Scientist: A glutamate on a helix of our target, a BON domain-containing protein, sits between the nanobody's CDR1 and CDR3. Numbering runs sequentially along each chain.

The target is: MPRNVWHRLREAEAVTVTRRLPVQFDLEARTEVATTGPVSLTRVAHQVRQDMWRGLQGVRGFSPAVRVELRTGGVCIIAGGRIDGAAPTEATLHRLQRLLESRAHQGRWLRHAALDPSARERGCACT

The starting nanobody is: QVQLVESGGGLVQPGGSLRLSCAASGFTFSDYTMIWVRQAPGKGPEWIAYIYGNVILYRDDSTKGRFTISRDNAKNTLYLQMTSLKPEDTALYYCARAKRDTDLIDYRGPGTQVTVSS

The predicted pose of the binder on its target:
């Protein structure tokens, strides 16, 4: 992915990746996911971004953003972004909810973001 | 029988805050996208925000950043927290239920009046 296509904003206990600045969550979905070991917040954000982009390809004027915040025992994931133009359909809200609540996706996000080498090694791109 | 009943409106000074509630009954609340809508006298209805589960969509307008939608599925209640209120926010506020698989509203409440004035 070209680096000048995405903006990354780092804080002490959070990372935000966004297509456009300023960060704007017209569409916003939240979920909390438990972790069993340390994870890269940036890698979680990119994993979520890829799945959200794939699932919401038809939303006109959508500029994705993902924020990941460190929590005791896990992370809080805030996914969505900016929407210019007509509001997305009700079905879009349902698709995003299903994505964020999917344990299969959550598991994959955390495995690919794990900082423990024994849990992470295959296919994971570093940022 | 589907019912939606709003409360929490009233008269407030500019810069003030209000929290609106919408009590829902007669349907499985958690299965539906819920909506806050407002309508000023002589104007058409204007949606503020949609919520389904943990997914929220806000209208990108003057209410953004000042109004927050939330829901409590255990209490079958929808909320709208309003802050930094302005005279232009004066309107009838009502909650609505989205018809499944459409962008249409199939039920709405009678609404609660919000008046922002010195």
């Amino acid at each position: 992915m070209p680096r000048n296509v995405w903006h990354r904003l780092r804080e002490a206990e959070a990372v935000t990746v966004t297509r456009r600045l300023p960060v704007q969550f017209d569409l916003e979905a939240r979920t909390e996911v438990a972790t069993t070991g340390p994870v890269s917040l940036t890698r979680v954000a990119h994993q979520v971004r890829q799945d959200m982009w794939r699932g919401l390809q038809g939303v006109r004027g959508f500029s994705p953003a993902v924020r990941v915040e460190l929590r005791t025992g896990g992370v809080c994931i805030i996914a969505g972004g900016r929407i210019d133009g007509a509001a997305p359909t009700e079905a879009t809200l349902h698709r995003l909810q299903r994505l964020l609540e999917s344990r299969a996706h959550q598991g994959r996000w955390l495995r690919h973001a794990a900082l423990d080498p024994s849990a992470r090694e295959r296919g994971c791109a570093c940022t | 029988q589907v019912q939606l009943v709003e409360s929490g409106g009233g008269l407030v000074q500019p810069g003030g805050s209000l929290r609106l509630s919408c009590a829902a009954s007669g349907f499985t609340f958690s299965d539906y996208t819920m909506i806050w809508v407002r309508q000023a006298p002589g104007k058409g209805p204007e949606w503020i925000a949609y919520i389904y589960g943990n997914v929220i969509l806000y209208r990108d307008d003057s209410t953004k950043g000042r109004f927050t939608i939330s829901r409590d599925n255990a209490k079958n209640t929808l909320y709208l927290q309003m802050t930094s209120l302005k005279p232009e926010d004066t309107a009838l506020y009502y909650c609505a239920r989205a018809k499944r698989d459409t962008d249409l509203i199939d039920y709405r409440g009678p609404g609660t009046q919000v008046t922002v004035s010195s």

Colleague: All structures and outcomes here are computed, not measured. That glutamate is E90. Nearby, the binder's CDR2 pairs backbone to backbone with target strand residues D26, E28 and R30.

Scientist: Binder A98, in CDR3, only grazes E90. How would binding shift with A98->L?

Colleague: It would probably strengthen. Leucine rests against E90, perhaps filling spare space, and binder D103 gains a hydrogen bond to E90's backbone. This becomes the parent, the design that later swaps build on.

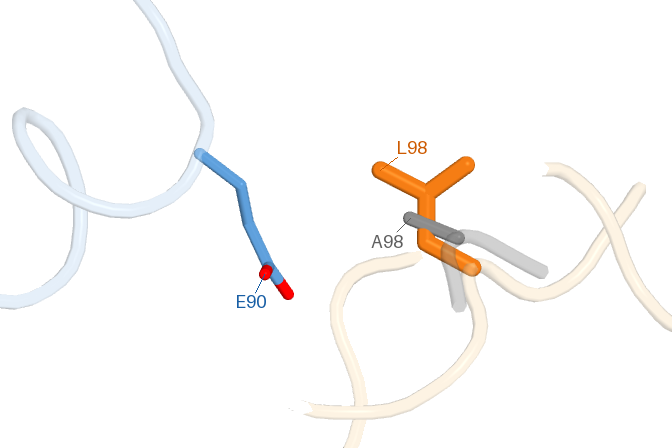
A98->L beside target E90, with the old side chain gray, the new one orange and target residues blue. Here and below, any dashes link polar atoms that lie close in one sampled model; the text follows the consensus of the predictions, so the two can differ.

Scientist: Binder D103, in CDR3, also touches target T89. How does D103->W compare with the parent?

Colleague: It is predicted to bind far more weakly. Tryptophan contacts target P88, T89, E90 and L93, but the bond to E90's backbone goes, while binder L98 leaves E90 and W47 leaves target A87. Its bulk may displace its neighbours.

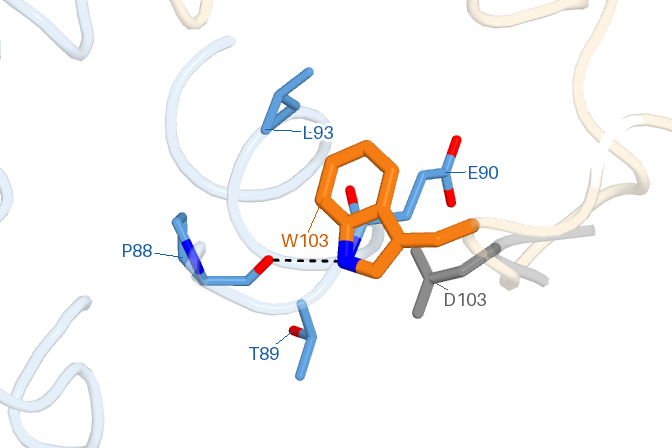
D103->W with target P88, T89, E90 and L93.

Scientist: Binder T33, in CDR1, lies against E90 and hydrogen-bonds to it and target H94. Does T33->L affect binding?

Colleague: It seems to: predicted binding weakens sharply. No reliable complex emerges, so I can only infer that a larger, nonpolar residue fits this polar spot poorly.

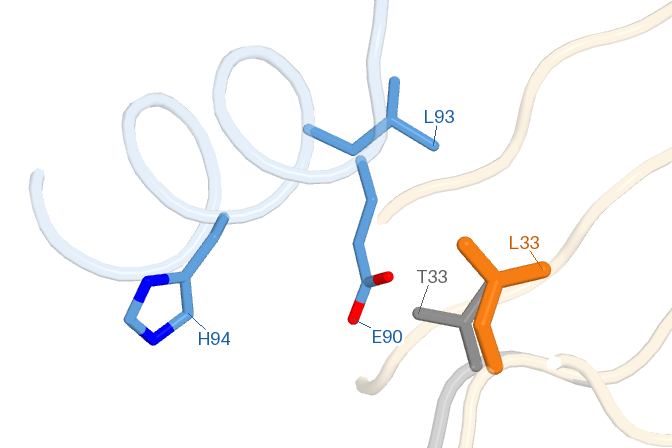
T33->L with target E90, L93 and H94.

Scientist: Binder G53, in CDR2, hardly reaches target Q97. Does G53->R favour binding or disfavour it?

Colleague: Neither, the prediction suggests. Arginine lies against Q97, but the added contact brings no evident benefit. The parent keeps glycine.

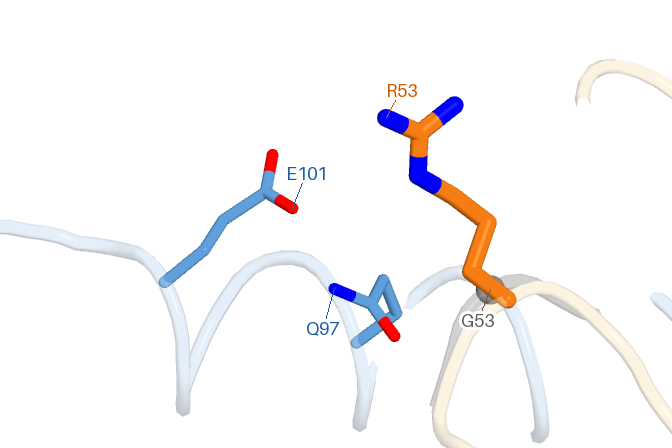
G53->R with target Q97 and E101.

Scientist: Binder V55, in CDR2, nestles among target A29, L93, L96 and Q97. Is V55->D worth it?

Colleague: Probably not; binding is predicted to fall steeply, with no dependable placement of the binder. Burying a charge in this largely hydrophobic patch between strand and helix is likely costly.

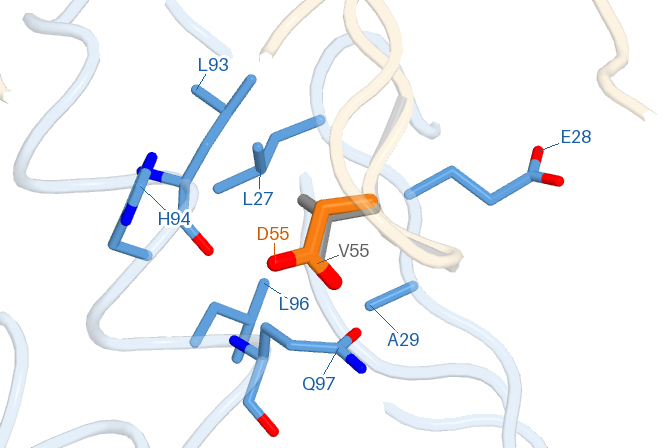
V55->D laid onto the parent's pose, with target residues including A29, L93, L96 and Q97.

Scientist: Back to binder T33 and its bonds to E90 and H94. Is T33->P a stronger binder than the parent?

Colleague: No, it is modelled as much weaker, and its docking is uncertain. Proline lacks the hydroxyl and constrains the backbone, which may distort CDR1.

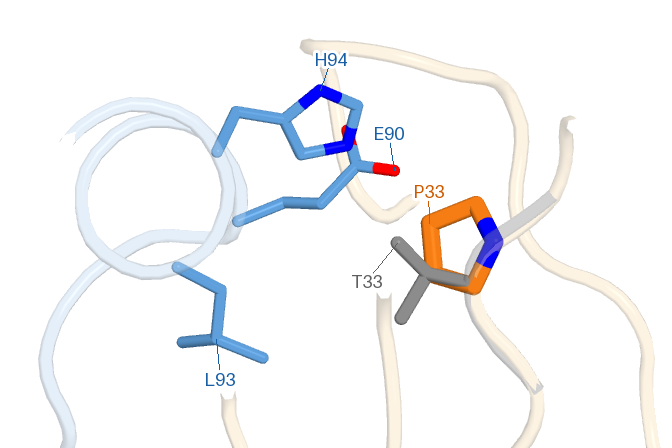
T33->P laid onto the parent's pose, with target E90, L93 and H94.

Scientist: Binder I56, in CDR2, pairs its backbone with that of target E28. How would binding shift with I56->R?

Colleague: It is expected to strengthen. The pairing persists, and binder L57 gains contact with target L93. Arginine may suit the acidic E28, though it also approaches the target's positive R30, and binder K64 trades a salt bridge to target D26 for a hydrogen bond to target Q24. The cause is unclear, but this is the new parent.

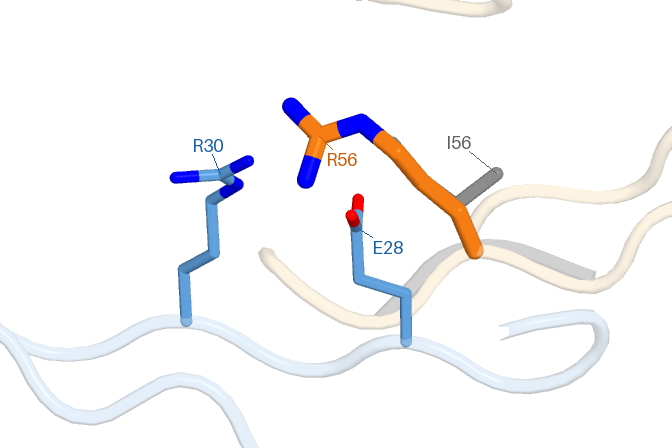
I56->R with target E28 and R30.

Scientist: With binder R56 now paired to E28 and near R30, describe how R56->N binds compared with the parent.

Colleague: Far more weakly, by prediction, and without a trustworthy bound structure. Asparagine favours extended strands less than isoleucine or arginine does, so the backbone pairing may suffer.

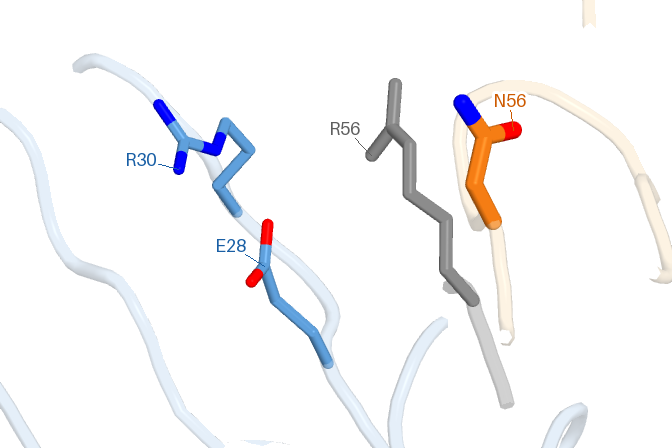
R56->N with target E28 and R30.

Scientist: This round is T33->K, replacing the binder threonine bonded to E90 and H94. Tell me whether it affects binding.

Colleague: Apparently so: computed binding drops heavily, and the contacts cannot be read with confidence. Lysine could complement E90's charge, but is probably too long for the space.

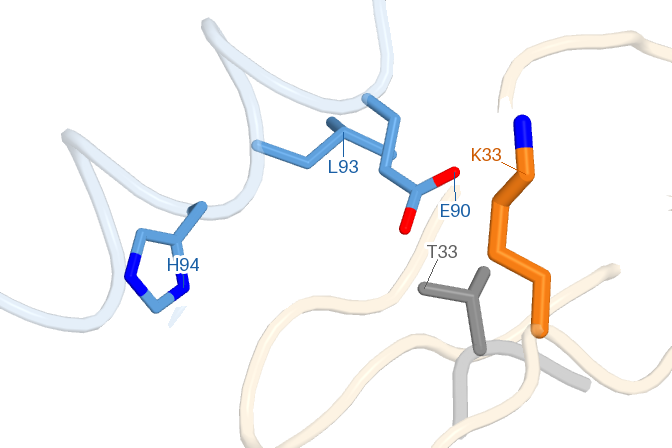
T33->K with target E90, L93 and H94.

Scientist: Binder D101, in CDR3, hydrogen-bonds to E90 through its backbone, with their negative side chains close together. Does D101->G favour binding or disfavour it?

Colleague: Favours it, according to the prediction. The backbone bond stays while the like charge goes, which plausibly relieves repulsion. Binder K64 also regains its salt bridge to D26, and R59 replaces W47 against target A87. This swap joins the parent.

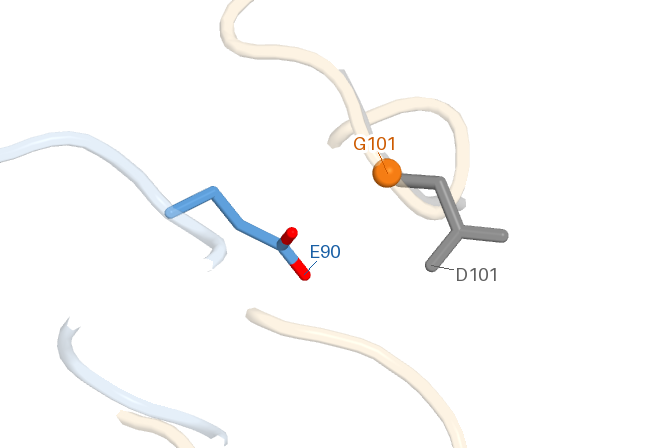
D101->G beside target E90.

Scientist: Binder Y50, in CDR2, just brushes target L93. I'm thinking about Y50->I. Worth it?

Colleague: Not for binding; no change is expected. Isoleucine settles against L93 and binder W47 returns to A87, but R59 loses A87 and K64 loses D26. These may cancel, and tyrosine stays.

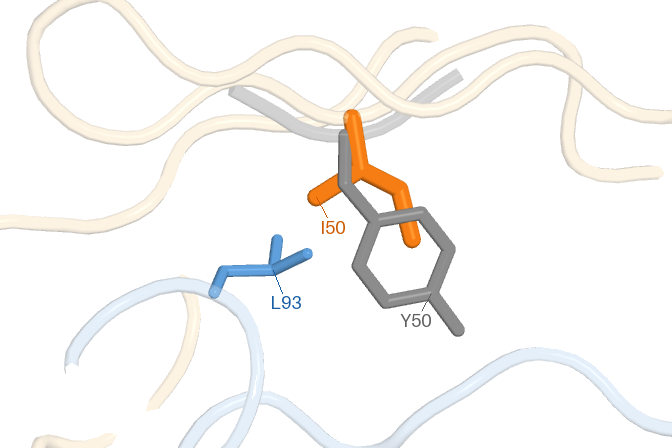
Y50->I beside target L93.

Scientist: In this parent, binder R56 makes a salt bridge to E28 besides the backbone pairing. Is R56->Y a stronger binder?

Colleague: No, it is predicted to be weaker. Tyrosine suits a strand and keeps the pairing, so losing the salt bridge is the likely cost.

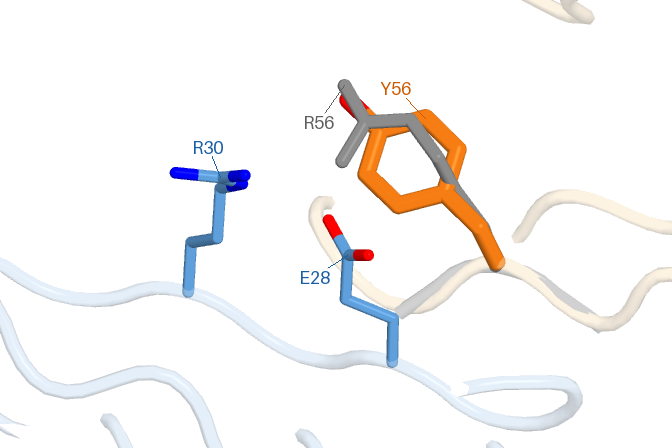
R56->Y with target E28 and R30.

Scientist: Binder L57, in CDR2, sits against target L27, P88 and L93. How would binding shift with L57->V?

Colleague: It would probably not shift. Valine keeps P88 and L93 but loses L27, and binder T33 loses its hydrogen bonds. Binder Y50 may compensate through new contacts with target A87, P88 and L93. The parent keeps leucine.

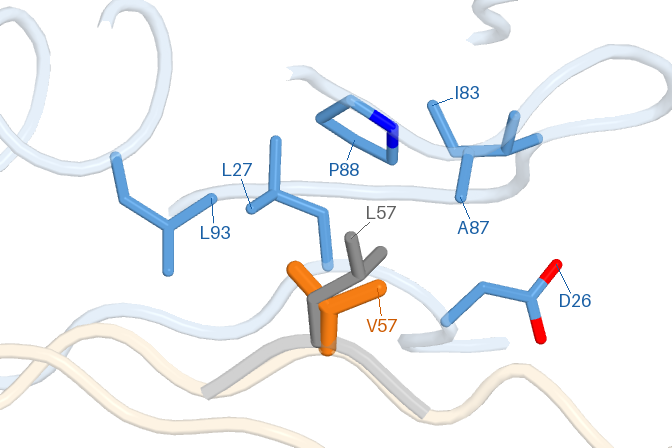
L57->V with target residues including L27, P88 and L93.

Scientist: The parent's T33 still bonds to E90 and H94. How does T33->F compare?

Colleague: Its modelled binding is much weaker. The ring touches E90 and L93 without those bonds, while binder Y52, N54 and V55 each lose some contact with the helix. Since the previous round tolerates losing the bonds, crowding probably matters here.

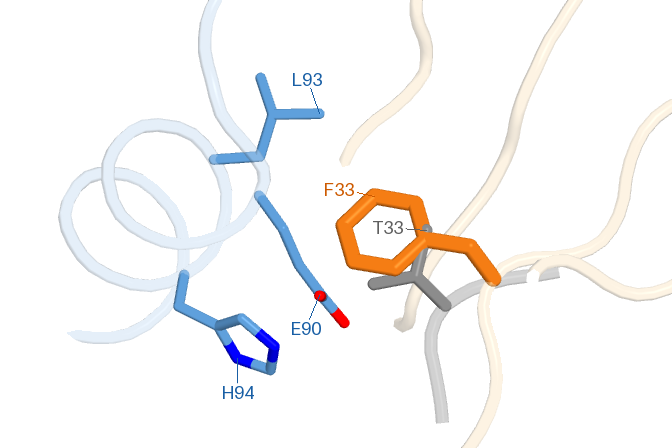
T33->F with target E90, L93 and H94.

Scientist: Binder Y52, in CDR2, lies across target L93, H94 and Q97. Does Y52->S affect binding?

Colleague: It seems to: a large loss is predicted. Serine hydrogen-bonds to H94 and Q97, but the ring's packing disappears, as does binder N54's backbone bond to Q97. Small polar contacts apparently cannot replace that broad surface.

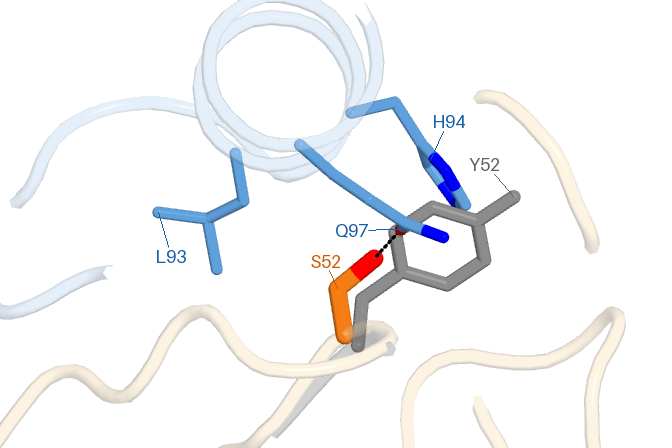
Y52->S with target L93, H94 and Q97.

Scientist: Returning to binder Y50, which scarcely meets L93, does Y50->L favour binding or disfavour it?

Colleague: Disfavours it, in the prediction. Leucine also only skims L93. Binder T33 loses its bond to H94, and R59 and K64 lose packing against the target. Unlike isoleucine, leucine adds no packing of its own, which may explain the difference.

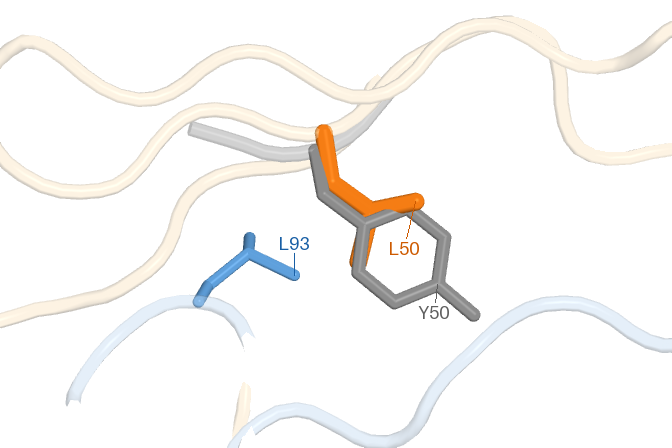
Y50->L beside target L93.

Scientist: Which design ranks highest overall?

Colleague: A98->L + I56->R + D101->G, predicted to bind far better than the start.

Its sequence is: QVQLVESGGGLVQPGGSLRLSCAASGFTFSDYTMIWVRQAPGKGPEWIAYIYGNVRLYRDDSTKGRFTISRDNAKNTLYLQMTSLKPEDTALYYCARLKRGTDLIDYRGPGTQVTVSS

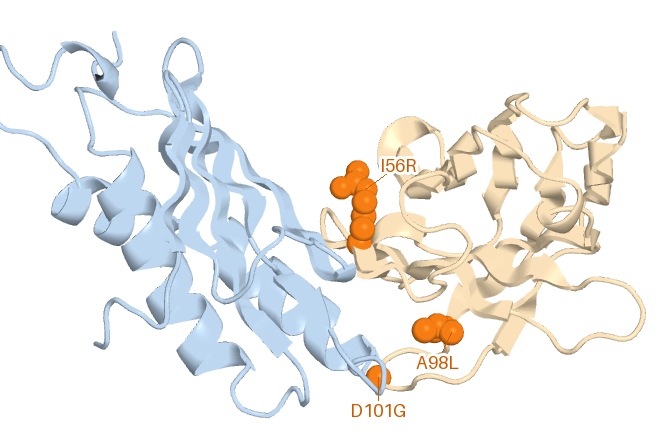
The whole final complex, with the target pale blue, the binder pale orange and the side chains of A98->L + I56->R + D101->G as orange spheres.

Scientist: So what does this target want from a binder?

Colleague: The predictions favour a CDR2 that pairs with the target's strand through the backbones of binder N54, R56 and Y58, with arginine also reaching target E28 and framework K64 meeting target D26. Against the helix, they favour aromatic Y52, hydrophobic V55, and leucine or valine at binder position 57. Around target E90, they favour small, polar T33, leucine at 98, glycine rather than an acid at 101, and D103 bonded to the target's backbone.

They tolerate arginine at binder position 53 and isoleucine at 50, though not leucine there. They argue against bulk or proline at 33, serine at 52, a buried acid at 55, asparagine or tyrosine at 56, and tryptophan at 103.